Q: What surface does the binder cover on this target, a bacterial DUF306 domain-containing protein?

The target sequence: MGRGTGDPPINEAWHVVYLAGHPLPRLPNGRVPALRLDGESVRVSGFTGCNRLGGSYLLAGDSLEFIGLTTTRMACSQPGASVEMVLMQNLESVSHWRRKGKELELLDAKGALLVRLAPAEEEKPSS

The starting nanobody: EVQLVESGGGLVRAGGSLRLSCAASLRSSNLIIKGYGWFRQDPGKEREFVAAILAKSGSTSYPDSVKGRFTISKDNARNAVYLQMNNLKPEDTAVYYCAVLVWDPSTRELTRYWGQGTQVTVSS

Computed backbone of the complex, before any changes:
Amino acid sequence: MGRGTGDPPINEAWHVVYLAGHPLPRLPNGRVPALRLDGESVRVSGFTGCNRLGGSYLLAGDSLEFIGLTTTRMACSQPGASVEMVLMQNLESVSHWRRKGKELELLDAKGALLVRLAPAEEEKPSS
Amino acid sequence: EVQLVESGGGLVRAGGSLRLSCAASLRSSNLIIKGYGWFRQDPGKEREFVAAILAKSGSTSYPDSVKGRFTISKDNARNAVYLQMNNLKPEDTAVYYCAVLVWDPSTRELTRYWGQGTQVTVSS
Repeated sequence: MGRGTGDPPINEAWHVVYLAGHPLPRLPNGRVPALRLDGESVRVSGFTGCNRLGGSYLLAGDSLEFIGLTTTRMACSQPGASVEMVLMQNLESVSHWRRKGKELELLDAKGALLVRLAPAEEEKPSS
Repeated sequence: EVQLVESGGGLVRAGGSLRLSCAASLRSSNLIIKGYGWFRQDPGKEREFVAAILAKSGSTSYPDSVKGRFTISKDNARNAVYLQMNNLKPEDTAVYYCAVLVWDPSTRELTRYWGQGTQVTVSS
């Protein structure tokens, strides 16, 4: 089995590759929804498909909870607007995490898959 | 506001046990405890993480240095957290601090509050 099984998903760049309740279309700006959990600051940051997101997280064992999620307030065209709405809604329901191969899965309290993420290289963001 | 009171420290021989307790008083009914933790600090050194427990799920986290010897537990009804410390070693000697993470929905702030600390001394 691969390295990193069970390692907490911190200090890694993630791209969203599956979103429960909504297709994940190509976005007009060519960007992909993304998340990163910073181990030092205990903050989550990312891109919703339209806006930048931020907040705090709590992590212990396989439990994960996002706290105080917010976004910047740019006007959103479709499909970014609906992707953002569903992603933020799904993140609010996250209770657990697990690794599956190289991918990360975020689950609700009943174990249903809410978001699947694939590793992204930590490229320098354009802004 | 949040106030924390620790108890249970003391002097114990190596191999012994102690149980630390900490109770939080929340001054506003709006505040929500999200997690509890224990940290420790030797004089002249940085505070070291010892244990954490999430208030909702009860999930715990420990560093390797105490895993298997220390157990954190909580009582949400009393806003209390405990640390059972077994098989104590001289290197466990430190001031132990409880901490709570508190969410304030009105300000959208997550704030960590600290207790005053309780001394644990483990003699060889």

A: It covers a patch of strands and adjoining loops, with both hydrophobic and polar side chains. Numbering runs sequentially along each chain, not by an antibody scheme. All structures and binding effects here come from computation rather than measurement.

Q: Binder S57 hydrogen-bonds to target S63, S61 grazes target A60, and W103 rests on target I67 and G68. Would the binder bind better or worse after S57H, S61F and W103V?

A: Worse, by prediction. No reliable pose emerges, so the loss cannot be traced to one substitution. The start remains the running best.

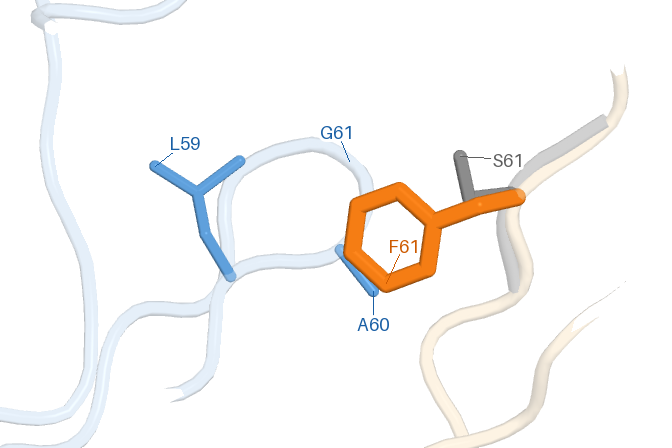
S61F overlaid on the earlier pose near target L59, A60 and G61, with the old side chain gray, the new one orange and target residues blue. These views use one predicted model apiece and draw its polar contacts as dashes; the text counts only contacts that most of the models share.

Q: Does W103F alone, at that contact with target I67 and G68, strengthen the hold?

A: No, predicted binding stays roughly where it was, and the mutant is set aside. Phenylalanine covers the same residues, suggesting the smaller ring suffices, though binder S59 stops leaning on target A60.

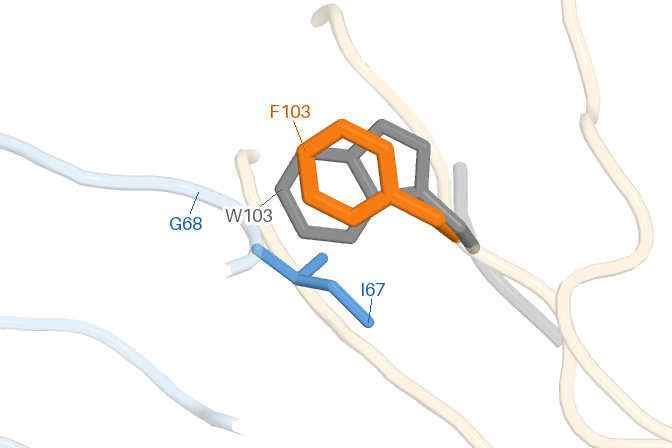
W103F beside target I67 and G68.

Q: Binder R108 hydrogen-bonds to the backbone of target G68 and L69. After R108K with W103F, plus S57T at the bond to target S63, does the binder bind more or less avidly?

A: More avidly, the predictions suggest, making this the running best. T57 keeps the bond and also nestles against target S63, F103 keeps the ring's contacts, and K108 only brushes arginine's partners. Threonine's extra methyl may help, but this mutant does not isolate it.

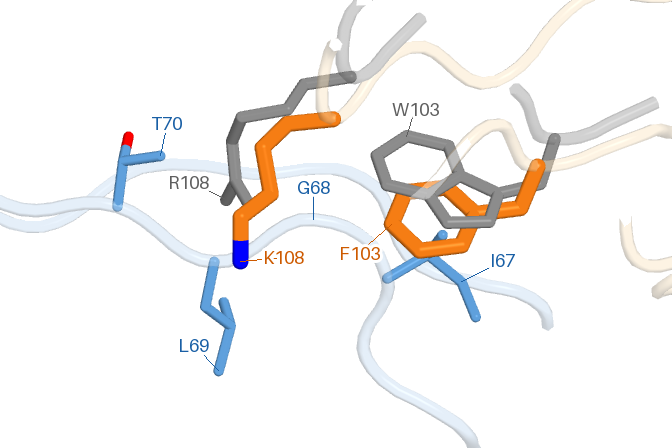
W103F and R108K beside target I67, G68, L69 and T70.

Q: In CDR1, K34 forms a salt bridge with target E65 and lies against target L58 and I67. Would K34Y tighten or loosen the grip?

A: Loosen it greatly, in the model, leaving no dependable pose. Tyrosine has no positive charge, so losing the salt bridge is the likely cause.

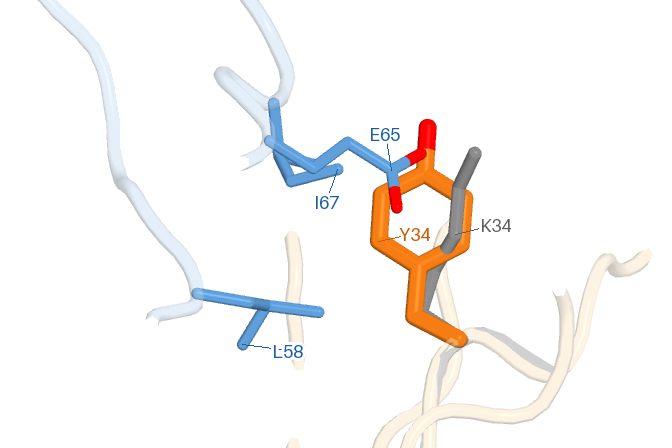
K34Y overlaid on the earlier pose near target L58, E65 and I67.

Q: Binder L110 skims target S56, L58 and I67. Up, down or flat: how does L110A affect binding, together with K34F at the salt bridge and S61R beside target A60?

A: Far down, as computed, with no convincing pose. Target E65 again loses its charged partner, though the other substitutions may contribute.

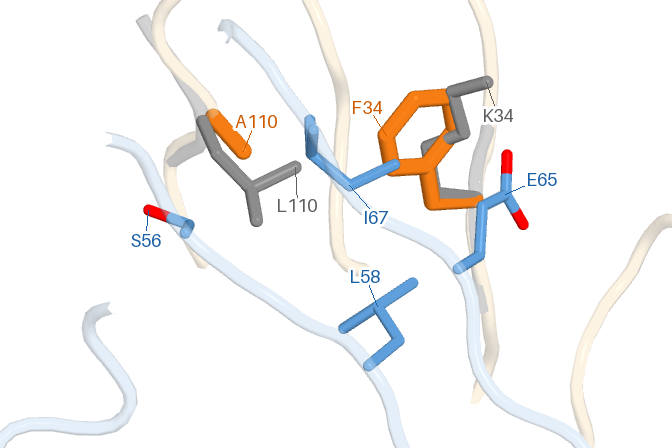
K34F and L110A overlaid on the earlier pose near target S56, L58, E65 and I67.

Q: In CDR2, S59 hydrogen-bonds to target S63. Would S59N bind better or worse?

A: Worse, according to the prediction. Yet asparagine hydrogen-bonds to target D62, S63 and the A60 backbone, and binder K34 gains packing against target E65. These contacts don't explain the loss; perhaps fitting a larger polar group here costs more than its bonds repay.

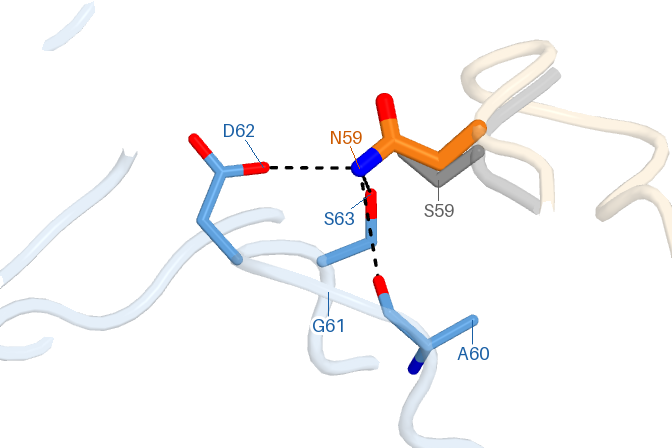
S59N among target A60, G61, D62 and S63.

Q: Does S59G, replacing that same serine, strengthen the hold?

A: Yes, predicted binding strengthens greatly, and this becomes the running best. Glycine hardly reaches target A60 and S63, but binder T57 now meets target H96. Removing the side chain may let CDR2 settle more comfortably.

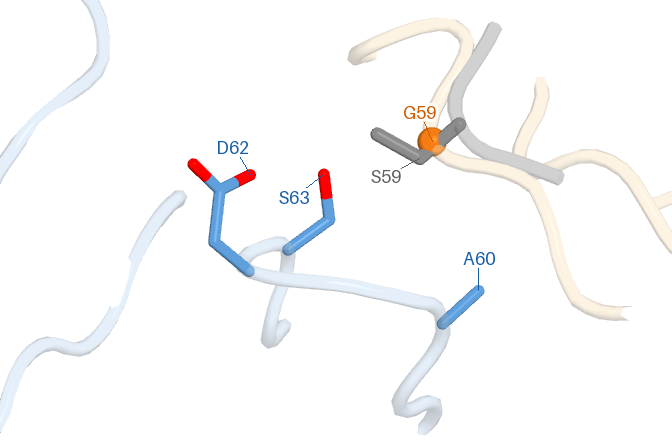
S59G near target A60, D62 and S63.

Q: In CDR3, T111 has no lasting target contact. After T111N, is binding more or less avid?

A: Apparently neither; modelled binding looks unchanged. Asparagine finds no steady partner either, which probably explains it. T111 stays.

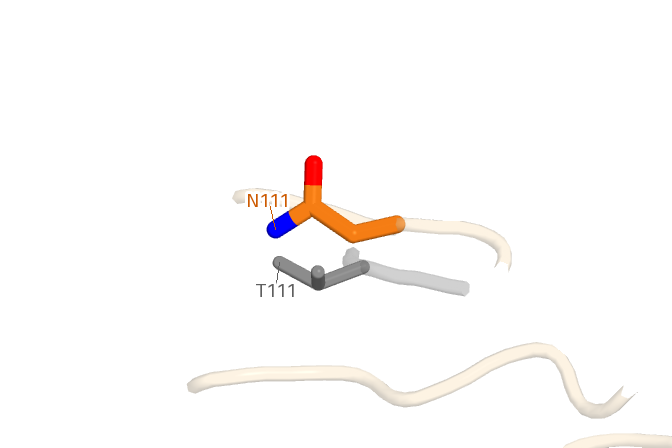
T111N, with no target residue close enough to draw.

Q: Binder L54 sits against target L58, A60 and S63; T57 touches target S63, S95 and H96; L110 rests on target I67. Would L54P, T57L and L110I tighten or loosen the grip?

A: Loosen it sharply, by prediction, with no trustworthy pose. Proline could distort CDR2, and leucine lacks threonine's hydrogen-bonding hydroxyl, but the effects cannot be separated.

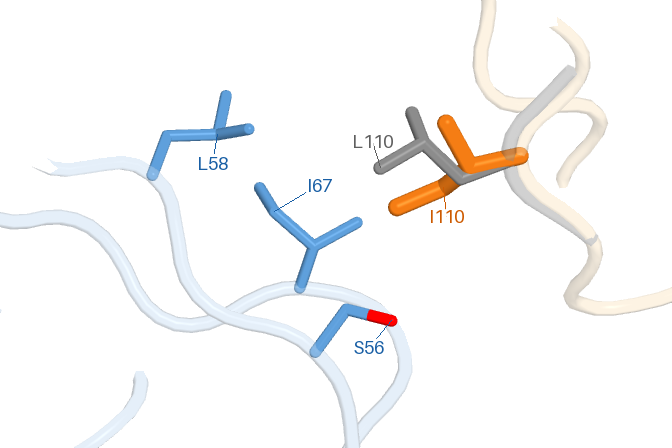
L110I overlaid on the earlier pose near target S56, L58 and I67.

Q: Binder K56 lies against target E65 and hydrogen-bonds to target S95, S61 contacts target A60, and L101 grazes target L58. Up, down or flat for K56Q, S61I and L101M?

A: Far down, in the model. Q56 keeps the hydrogen bond but leaves target E65, I61 still meets target A60, and M101 has no stable contact. Binder T57 also loses target H96. Removing a positive charge near the glutamate may matter, though that is not isolated.

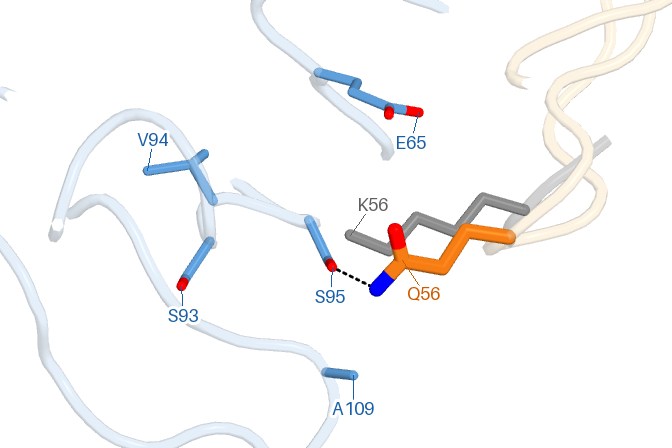
K56Q near target E65, S93, V94 and S95.

Q: Binder G59 skims target A60 and S63, while S61 and L110 rest on target A60 and I67 respectively. Would G59T, S61K and L110F bind better or worse?

A: Much worse, as predicted by the model, which finds no reliable pose. All three add bulk, so crowding is plausible.

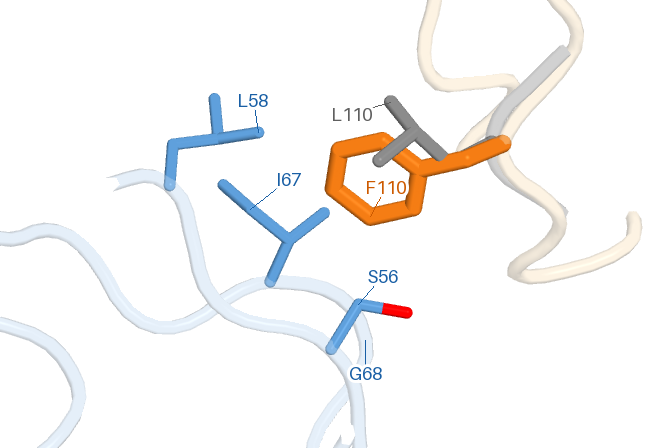
L110F overlaid on the earlier pose near target S56, L58, I67 and G68.

Q: Binder T57 hydrogen-bonds to target S63 and fits against it, along with target S95 and H96. Does the reversion T57S strengthen the hold?

A: No, predicted binding gets weaker. Serine keeps the hydrogen bond but loses the packing, which suggests that threonine's methyl group contributes in its own right.

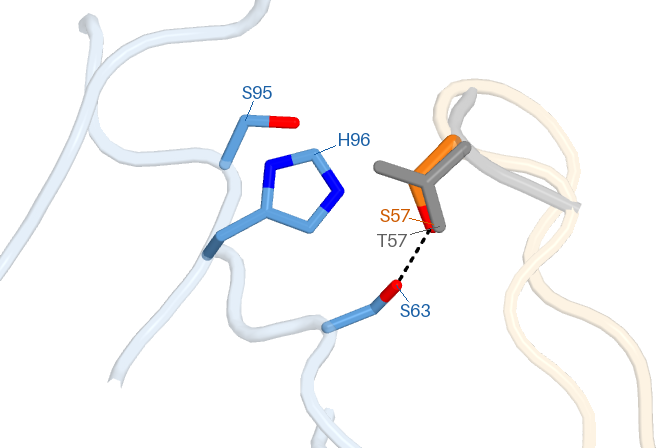
T57S beside target S63, S95 and H96.

Q: Binder T60 shares a backbone-to-backbone hydrogen bond with target G61. After T60N, is binding more or less avid?

A: Neither, it seems; computed binding is similar. The bond persists, presumably because it needs no particular side chain. The running best keeps T60.

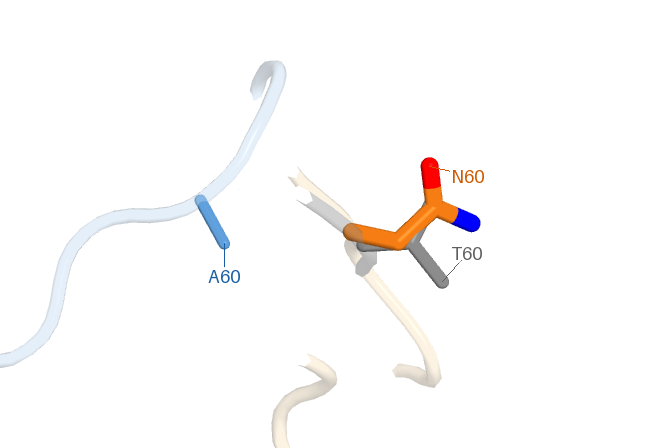
T60N near target A60.

Q: Binder K34 pairs with target E65, L54 covers target L58, A60 and S63, and S61 touches target A60. Would K34W, L54F and S61V tighten or loosen the grip?

A: The expected grip is far looser, with no credible pose. This fits the other losses of K34, although bulky rings could also crowd the interface.

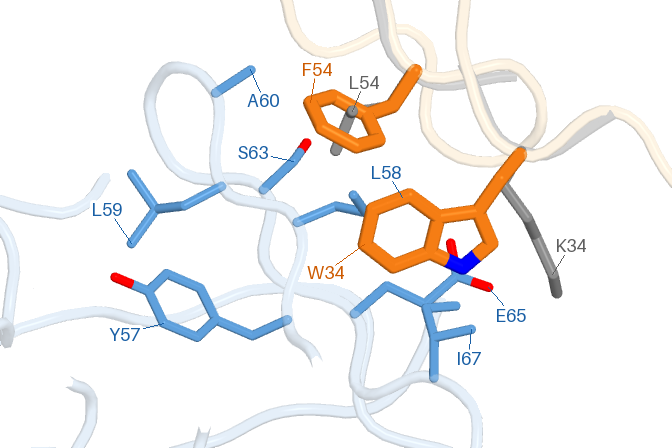
K34W and L54F overlaid on the earlier pose near target L58, A60, S63, E65 and I67.

Q: Binder F103 lies on target I67 and G68. Up, down or flat for F103T?

A: Down, by prediction. Threonine only brushes target I67. A broad ring probably covers the isoleucine and the flat surface at glycine better, consistent with tryptophan and phenylalanine faring alike.

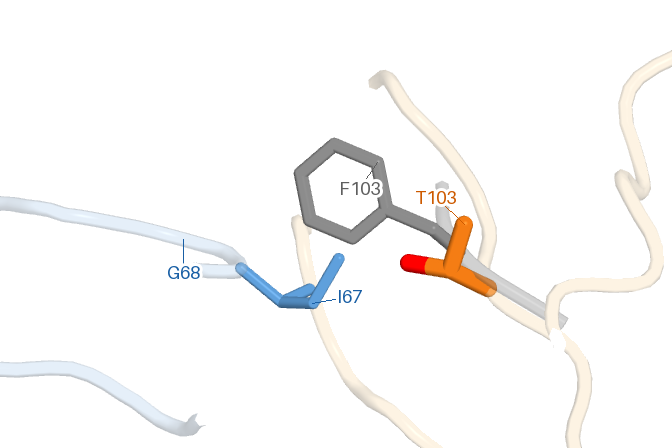
F103T beside target I67 and G68.

Q: Would the binder bind better or worse after L54S alone, where leucine meets target L58, A60 and S63?

A: Far worse, in the model, and no dependable pose remains. Small, polar serine likely cannot replace leucine's hydrophobic cover of target L58 and A60.

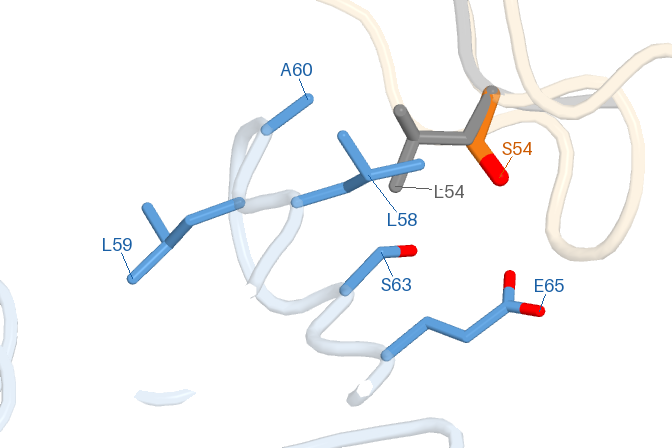
L54S overlaid on the earlier pose near target L58, L59, A60 and S63.

Q: In CDR3, L101 makes only glancing contact with target L58. Does L101S strengthen the hold?

A: Yes, it strengthens predicted binding and becomes the running best. Serine's own contact is just as faint, but binder L54 gains target L59, and binder L110 settles onto target S56 and L58. A smaller residue may give those leucines room to pack.

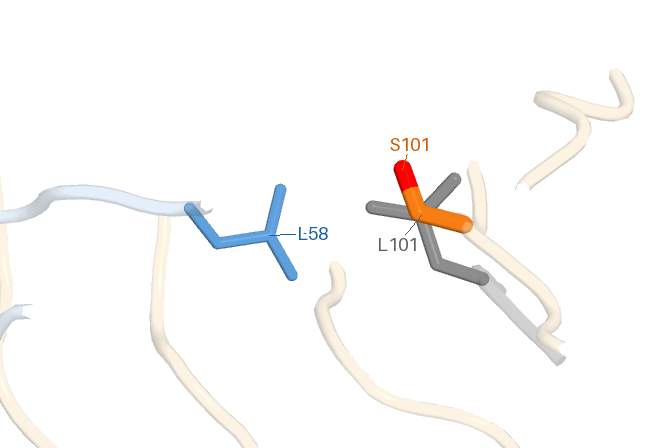
L101S near target L58.

Q: Which design is best overall?

A: That mutant, which carries S57T, S59G, L101S, W103F and R108K. It is predicted to bind far better than the start, with a confidently modelled interface.

Its sequence: EVQLVESGGGLVRAGGSLRLSCAASLRSSNLIIKGYGWFRQDPGKEREFVAAILAKTGGTSYPDSVKGRFTISKDNARNAVYLQMNNLKPEDTAVYYCAVSVFDPSTKELTRYWGQGTQVTVSS

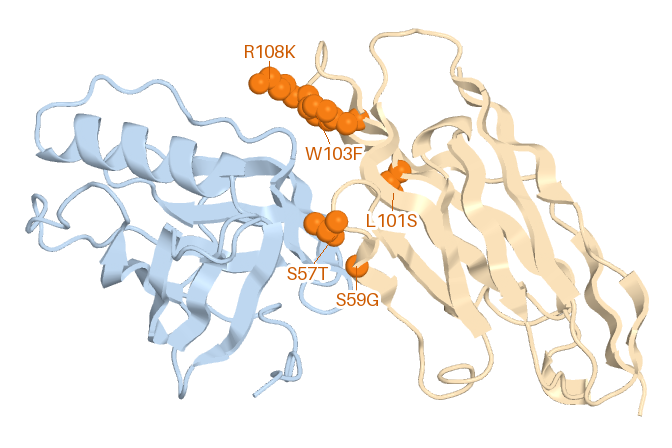
The final complex, with the target pale blue, the binder pale orange and side chains that differ from the start as orange spheres.

Q: What does this target want from a binder?

A: The predictions favor a lysine at binder position 34 to pair with target E65, with hydrophobic contacts nearby: leucine at 54 over target L58 and A60, and an aromatic ring at 103 over target I67 and G68. Binder L110 adds to that cover, though it is never changed alone. Position 57 does best with threonine, which both hydrogen-bonds to target S63 and reaches target H96. Position 60 bonds through its backbone and accepts threonine or asparagine.

They also favor small residues at the margins, glycine at binder 59 and serine at 101, apparently so that neighbors can pack. They argue against aromatics in place of K34, small polar residues at 54 or 103 and, less certainly, removing the charge of K56. Nor do they reward enlarging position 59, even when that adds hydrogen bonds.